Scientist: The target is a CSD domain-containing protein from Rhodospirillales: MSDYQGDGGDVREVRGKIKWFRADKGYGFVTPADGSSDVFLHISALKDAGLQDAPEGSSIHCEVGQGRKGIQVLRIISLDTSTATARPPRRPSMPPRMSDH

The starting antibody Fv, with HC and LC each numbered sequentially, is: VH: QVQLVQSGAEVKKPGASVKVSCKASGYSLEDLLITWVRQAPGQGLEWMGWIKALLDMTNYAQRLQGRVTMTTDTSTSTAYMELRSLRSDDTAVYYCARIVRVGVKGRRTALDPWGQGTLVTVSS VL: DIQMTQSPSSLSASVGDRVTITCRASQSISDALNWYQQKPGKAPKLLISAASRLASGVPSRFSGSGSGTDFTLTISSLQPDDFATYYCQQSDLRSSTFGQGTKLEIK

Folding the sequences together gives this model.
């Protein structure tokens, strides 16, 4: 729609946590530590970094930029899975589907 | 063994547009992260920006904002750079180059390989 | 933008000489500095990445050093094939910049 969205925007470094990632869908999201909007994570960024998955709660350091689906991960600098949480159960208090994008 | 082959030289008038192609061989679609660099006659290298094909993500040099568009055609592994509202000082050789990961844990980037260059001449 | 300043702009040297080319960044870039060689009528070719990593196929007489703001490219024993223009690049994906180039002529 707008030509402004095609100009690439600013590339920034972001530190945050994996909100969720669906390997079967090929995407997920990062929650930035600074409280800014969630960042779209495509499986291609994982593959470029030699990774196959991004478990929920993992700590991520990445570069992000403006893409067609909004702010997206450009490339992963590091992923620390030692902070990952157990896969959440399907319960109303913390349902993974309530955080969908 | 990766090669980048660019389209041929072009002659344009001021006010026109040019679209240079850069075909990658030896790449999968997921590897298509392409930088464009230009070099005016007798001058140095000027970074223009880059495109990441799968995410439709671009980043343009500030002085070219509004005049440049970078795109890809994933079916042909080809990147494109379009420069609009051409001026005589846009006369240059235009290069594409692949961004590769280098250094410890792949934290750094470099440009390797480069295409052969495309001369664009803008004259009245 | 980070400005990259190369020194000297040109120099002449003899085969066998040790040649040093410098590059200074206007602010610290850690080791995010690459060197390229460009011969007349040809595309640039990667020589050194991440300040000091020799690219594949590049002769060992080439070396790079530095971190922060001050970087050097050294050719330990100049050969006739080394006639070219040399460029440094700070490689930040946010806004990359090149030095203005150093033309090396063989006497």
């Amino acid at each position: 729609m707008s030509d402004y969205q095609g100009d690439g925007g600013d590339v920034r470094e972001v530190r945050g946590k994996i909100k969720w990632f669906r390997a079967d869908k090929g995407y997920g999201f990062v929650t930035p530590a600074d409280g800014s909007s969630d960042v779209f994570l495509h499986i291609s960024a994982l593959k470029d970094a030699g990774l196959q998955d991004a478990p929920e709660g993992s700590s991520i350091h990445c570069e992000v930029g403006q893409g067609r689906k909004g702010i997206q991960v450009l490339r992963i600098i590091s992923l620390d899975t030692s902070t990952a949480t157990a896969r959440p159960p399907r319960r109303p208090s913390m349902p993974p589907r309530m955080s969908d994008h | 063994q990766v090669q980048l082959v660019q389209s041929g030289a072009e002659v344009k008038k001021p006010g026109a547009s040019v679209k240079v192609s850069c075909k990658a061989s030896g790449y999968s679609l997921e590897d298509l992260l392409i930088t464009w660099v230009r070099q005016a006659p007798g001058q140095g290298l000027e970074w223009m920006g880059w495109i990441k094909a799968l995410l439709d993500m671009t980043n343009y040099a500030q002085r070219l904002q509004g005049r440049v568009t970078m795109t890809t055609d994933t079916s042909t592994s080809t990147a494109y750079m379009e420069l609009r509202s051409l001026r005589s000082d846009d006369t240059a050789v235009y290069y594409c180059a692949r961004i590769v990961r280098v250094g410890v844990k792949g934290r750094r980037t470099a440009l390797d390989p480069w295409g052969q260059g495309t001369l664009v001449t803008v004259s009245s | 933008d980070i400005q990259m300043t190369q020194s000297p702009s040109s120099l002449s040297a003899s085969v066998g000489d040790r040649v040093t080319i410098t590059c200074r960044a206007s602010q610290s870039i850690s080791d995010a500095l690459n060197w390229y060689q460009q011969k007349p009528g040809k595309a640039p070719k990667l020589l050194i990445s991440a300040a000091s990593r020799l690219a594949s196929g590049v002769p060992s007489r080439f070396s790079g050093s530095g971190s922060g703001t001050d970087f050097t490219l050294t050719i330990s024993s100049l050969q006739p094939d080394d006639f070219a223009t040399y460029y440094c690049q700070q490689s930040d994906l946010r806004s990359s910049t090149f030095g203005q180039g150093t033309k090396l002529e063989i006497k």

Colleague: All structures and binding effects here are model predictions, not experimental observations.

Scientist: What does the replacement HC K52V, in CDR-H2, do?

Colleague: Predicted affinity falls sharply. HC K52 lies against target L74 and hydrogen bonds to its backbone. Valine is much shorter and has no side-chain donor, which may explain the loss, although the mutant cannot be placed reliably on the target.

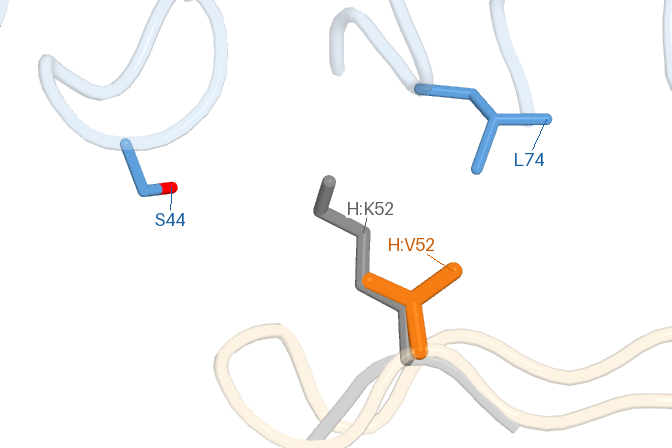
HC K52V overlaid on the parent's pose near target S44 and L74, with the old side chain gray, the new one orange and target residues blue. Throughout, dashed lines are the polar contacts of just the one model drawn; only those that persist from model to model count as bonds in the text.

Scientist: And HC V100R, in CDR-H3?

Colleague: It scores level with the parent. Neither valine nor arginine keeps a consistent contact with the target, so the added charge apparently finds no partner. The parent stays.

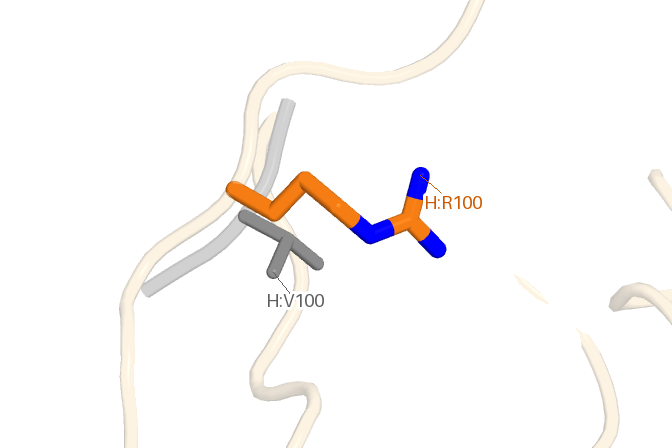
HC V100R, with no target residue near enough to draw.

Scientist: What about HC D56G together with HC G106P?

Colleague: That mutant is predicted to bind more weakly, and its pose is uncertain. In the parent, HC D56 in CDR-H2 rests against target R68, while the backbone of HC G106 in CDR-H3 hydrogen bonds to target R75. Glycine removes the acidic side chain, and proline restricts the backbone and lacks an amide hydrogen. Either could be responsible.

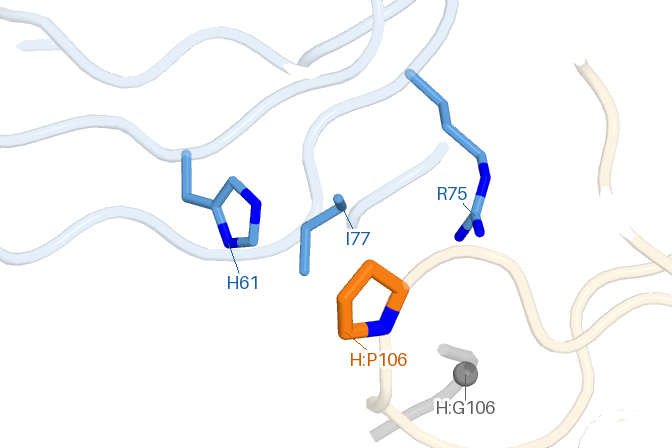
HC G106P overlaid on the parent's pose, with target H61, R75 and I77.

Scientist: How does HC L54V fare?

Colleague: The modelled interface improves, and this mutant becomes the parent. Leucine at this CDR-H2 position only grazes S44 in the target's helix, whereas valine settles against both S44 and target H42. The shorter side chain probably lets the loop sit more snugly.

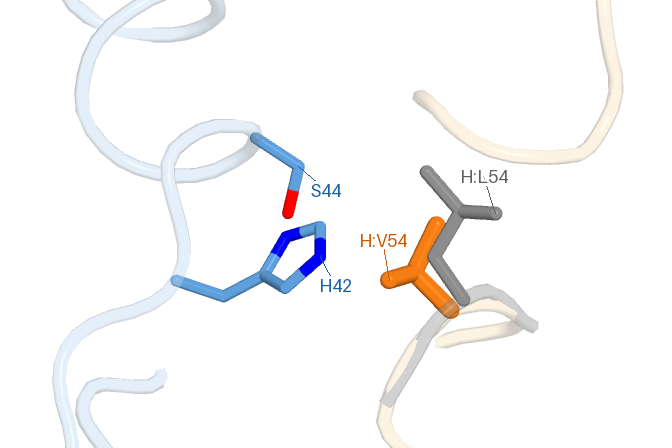
HC L54V beside target H42 and S44.

Scientist: Suppose we combine HC L55I with LC L93I, in CDR-L3.

Colleague: Predicted affinity holds steady, so neither is kept. HC I55 retains leucine's contacts with target H42 and Q72 and adds a backbone hydrogen bond with target R68. LC I93 still meets target L74. Elsewhere, HC K52 gains a salt bridge to target D48, but HC V54 loses target H42 and HC L33 loses target L74. These similar hydrophobic side chains seem to trade contacts without a net gain.

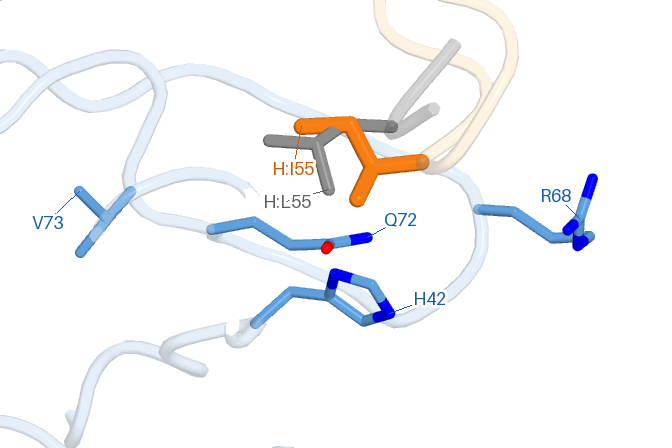
HC L55I with target H42, R68, Q72 and V73.

Scientist: What happens with HC T109N, in CDR-H3?

Colleague: It scores far above the parent and takes its place. Threonine simply leans against target R75, while asparagine hydrogen bonds to it, an amide oxygen being a good acceptor for arginine. HC G106 also gains a backbone hydrogen bond with target I77, and HC R107 a salt bridge to target E13. Some packing against target L74 and H42 is lost, so the benefit may come from the whole loop settling along the target's strand.

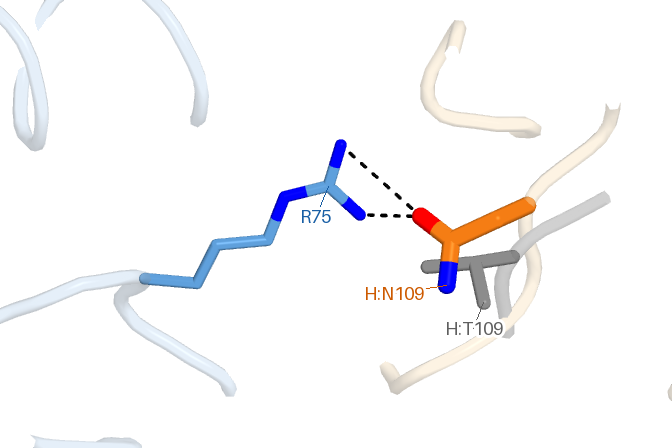
HC T109N and target R75.

Scientist: What does HC R107T do in that same loop?

Colleague: The modelled interface deteriorates badly. Arginine pairs with target E13 and lies along target I77; threonine does neither, making only a backbone hydrogen bond to target R75. HC K52 also loses its hydrogen bond to target L74, and a new salt bridge from HC D56 to target R68 does not compensate. I infer that HC 107 needs length and positive charge.

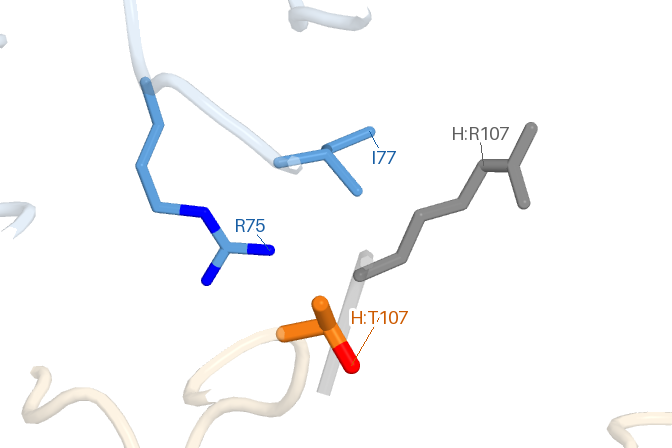
HC R107T with target R75 and I77, the parent overlaid on the mutant's pose.

Scientist: And HC N59H with HC R101K?

Colleague: The pair scores about the same as the parent and is not adopted. In CDR-H2, histidine touches target G8 where asparagine touched V11. In CDR-H3, HC R101 forms a salt bridge with target D48 and a hydrogen bond to the backbone of target I76, but sits near the like-charged target R75. Lysine gives up those bonds and rests against target D48, A49 and R75. Arginine's bonds may be dispensable, though the replacements could offset each other.

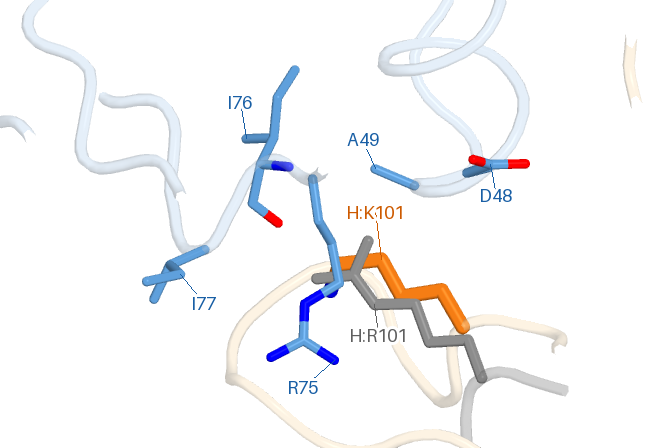
HC R101K among target D48, A49, R75, I76 and I77.

Scientist: What about trimming HC I99 to valine?

Colleague: With HC I99V, predicted affinity is essentially unchanged, and the parent stays. Isoleucine in CDR-H3 only brushes target R75, and valine makes no lasting contact. The hydrogen bond from HC N109 to that arginine also disappears, suggesting that it cannot alone explain asparagine's earlier benefit.

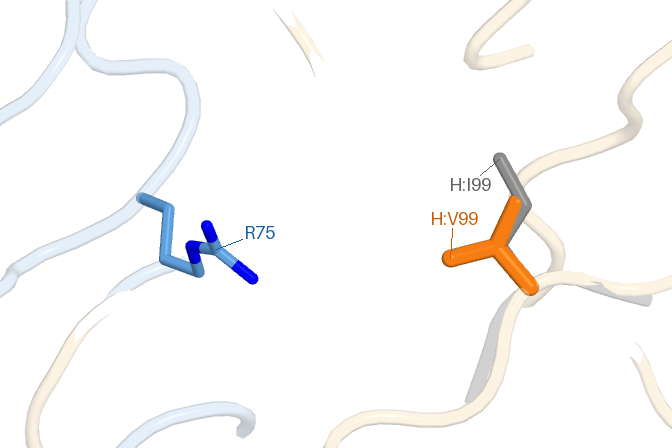
HC I99V near target R75.

Scientist: Back in CDR-H2, how does HC V54Y behave?

Colleague: It is predicted to bind much more weakly. The backbone of HC V54 hydrogen bonds to target R68, but the tyrosine mutant has no dependable pose from which to read contacts. With valine ahead of both leucine and tyrosine, space here is probably limited.

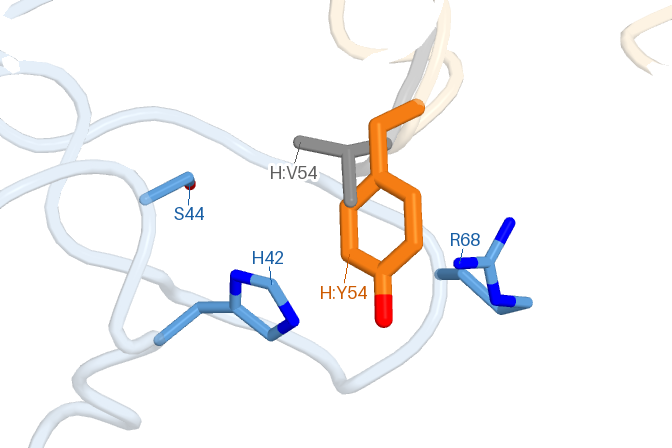
HC V54Y overlaid on the parent's pose, with target H42, S44 and R68.

Scientist: What comes of HC R107K plus LC L93M?

Colleague: Predicted affinity rises, and both enter the parent. Lysine preserves the salt bridge to target E13 and the contact with I77, and also reaches target E63, so its charge suits this acidic patch. LC M93 stays against target L74 but drops leucine's contact with R75. HC L33 regains target L74, while HC N109 loses its hydrogen bond to target R75. Neither replacement appears alone, so they share the credit.

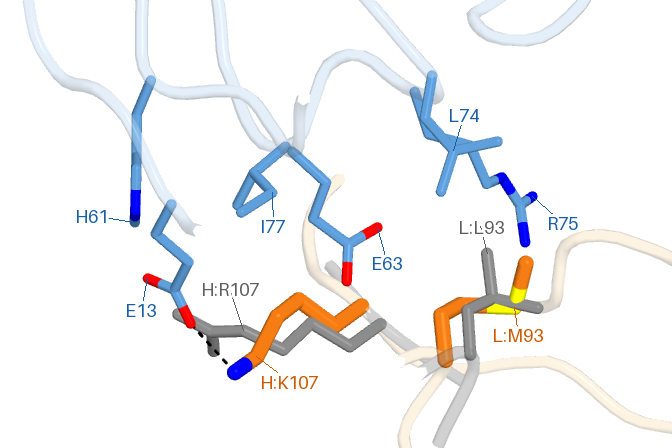
HC R107K and LC L93M with target E13, H61, E63, L74, R75 and I77.

Scientist: And HC N59L alongside LC R94S, in CDR-L3?

Colleague: The modelled interface is no better or worse, so the parent stands. Both original residues lie against target V11. HC L59 touches target G9 instead, LC S94 hydrogen bonds to the backbone of target V11, and HC M57 picks up target G67. The target's N-terminal loop seems to accept several arrangements.

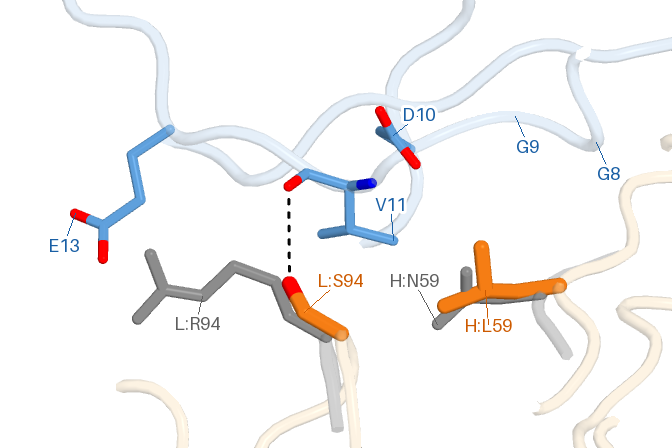
HC N59L and LC R94S beside target G8, G9, D10, V11 and E13.

Scientist: How about HC R101Y with LC A32L, in CDR-L1?

Colleague: This mutant is predicted to bind more tightly and becomes the parent. Tyrosine gives up arginine's bonds to target D48 and I76, but lies against D48 and R75 without placing a positive charge beside the latter. HC K52 takes over the salt bridge to target D48, leaving the backbone of target L74. HC G103 gains a backbone hydrogen bond to target R75, and HC V104 meets target A49.

Relieved repulsion is a plausible reason. LC 32 has no persistent target contact as alanine or leucine, but an indirect contribution cannot be excluded.

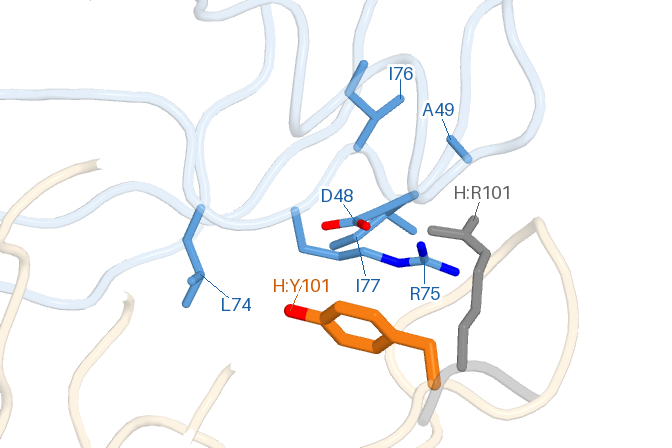
HC R101Y among target D48, A49, L74, R75, I76 and I77.

Scientist: What does HC K105I do, in CDR-H3?

Colleague: Predicted affinity falls, so it is set aside. Lysine only skims target R75 and I77. Isoleucine rests against target A49, and HC G106 gains a backbone hydrogen bond with target I76. Those contacts do not explain the decline.

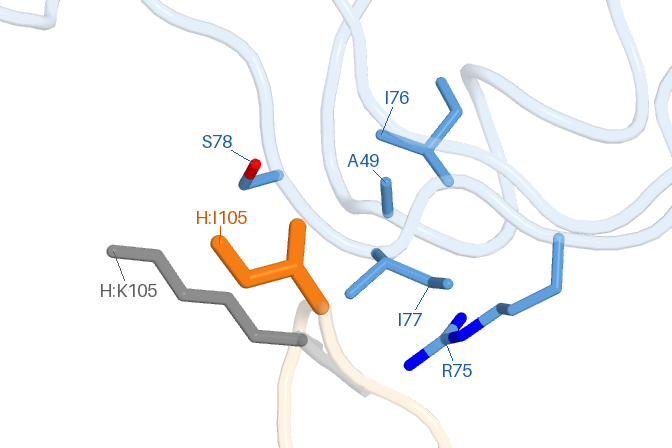
HC K105I with target A49, R75, I76, I77 and S78.

Scientist: And HC A53W, in CDR-H2?

Colleague: It scores below the parent. Alanine lightly touches target R68, while tryptophan finds no regular partner. Salt bridges form from HC E30 to target K47 and from HC D56 to target R68, but HC L55 loses its backbone hydrogen bond to target Q72. The large ring may disturb the loop.

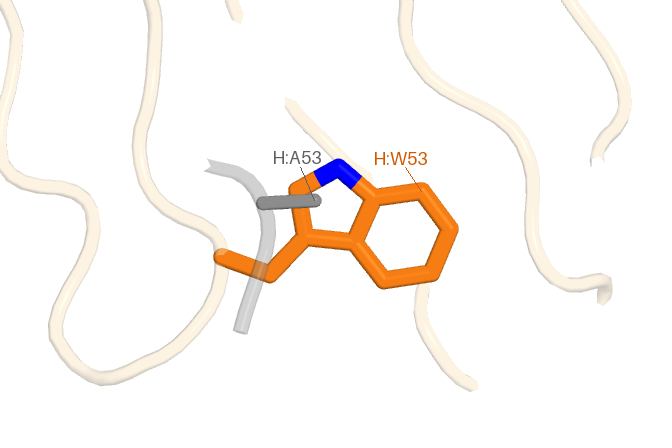
HC A53W, with no target residue within drawing distance.

Scientist: Which design comes out best overall?

Colleague: The one carrying HC L54V, R101Y, R107K and T109N with LC A32L and L93M. It scores far above the start, and its predicted interface is confident. Its sequence is: VH: QVQLVQSGAEVKKPGASVKVSCKASGYSLEDLLITWVRQAPGQGLEWMGWIKAVLDMTNYAQRLQGRVTMTTDTSTSTAYMELRSLRSDDTAVYYCARIVYVGVKGKRNALDPWGQGTLVTVSS VL: DIQMTQSPSSLSASVGDRVTITCRASQSISDLLNWYQQKPGKAPKLLISAASRLASGVPSRFSGSGSGTDFTLTISSLQPDDFATYYCQQSDMRSSTFGQGTKLEIK

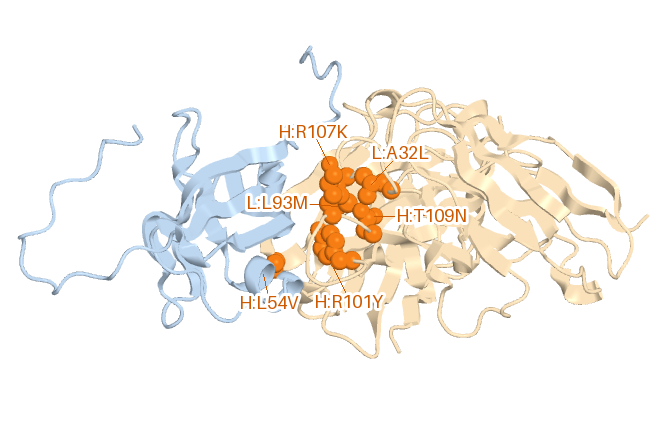
The final complex, with the target pale blue, the binder pale orange and side chains that differ from the start as orange spheres.

Scientist: So what does this target want from a binder?

Colleague: The predictions favor hydrophobic cover for target L74, supplied by HC W50, HC M57 and LC M93, with HC L55 against target H42 and Q72. The CDR-H3 backbone at HC G103, V104 and G106 hydrogen bonds to target R75, and G106 also to target I77.

They favor long, positive side chains at HC 52, facing target D48, and HC 107, facing target E13 and E63. Compact valine suits HC 54, and asparagine suits HC 109, though its hydrogen bond does not persist. Neutral tyrosine at HC 101 fits beside target R75, with the caveat that it arrives together with LC A32L.

They disfavor short, uncharged residues at HC 52 or 107, large rings at HC 53 or 54, isoleucine at HC 105, and glycine at HC 56 combined with proline at HC 106.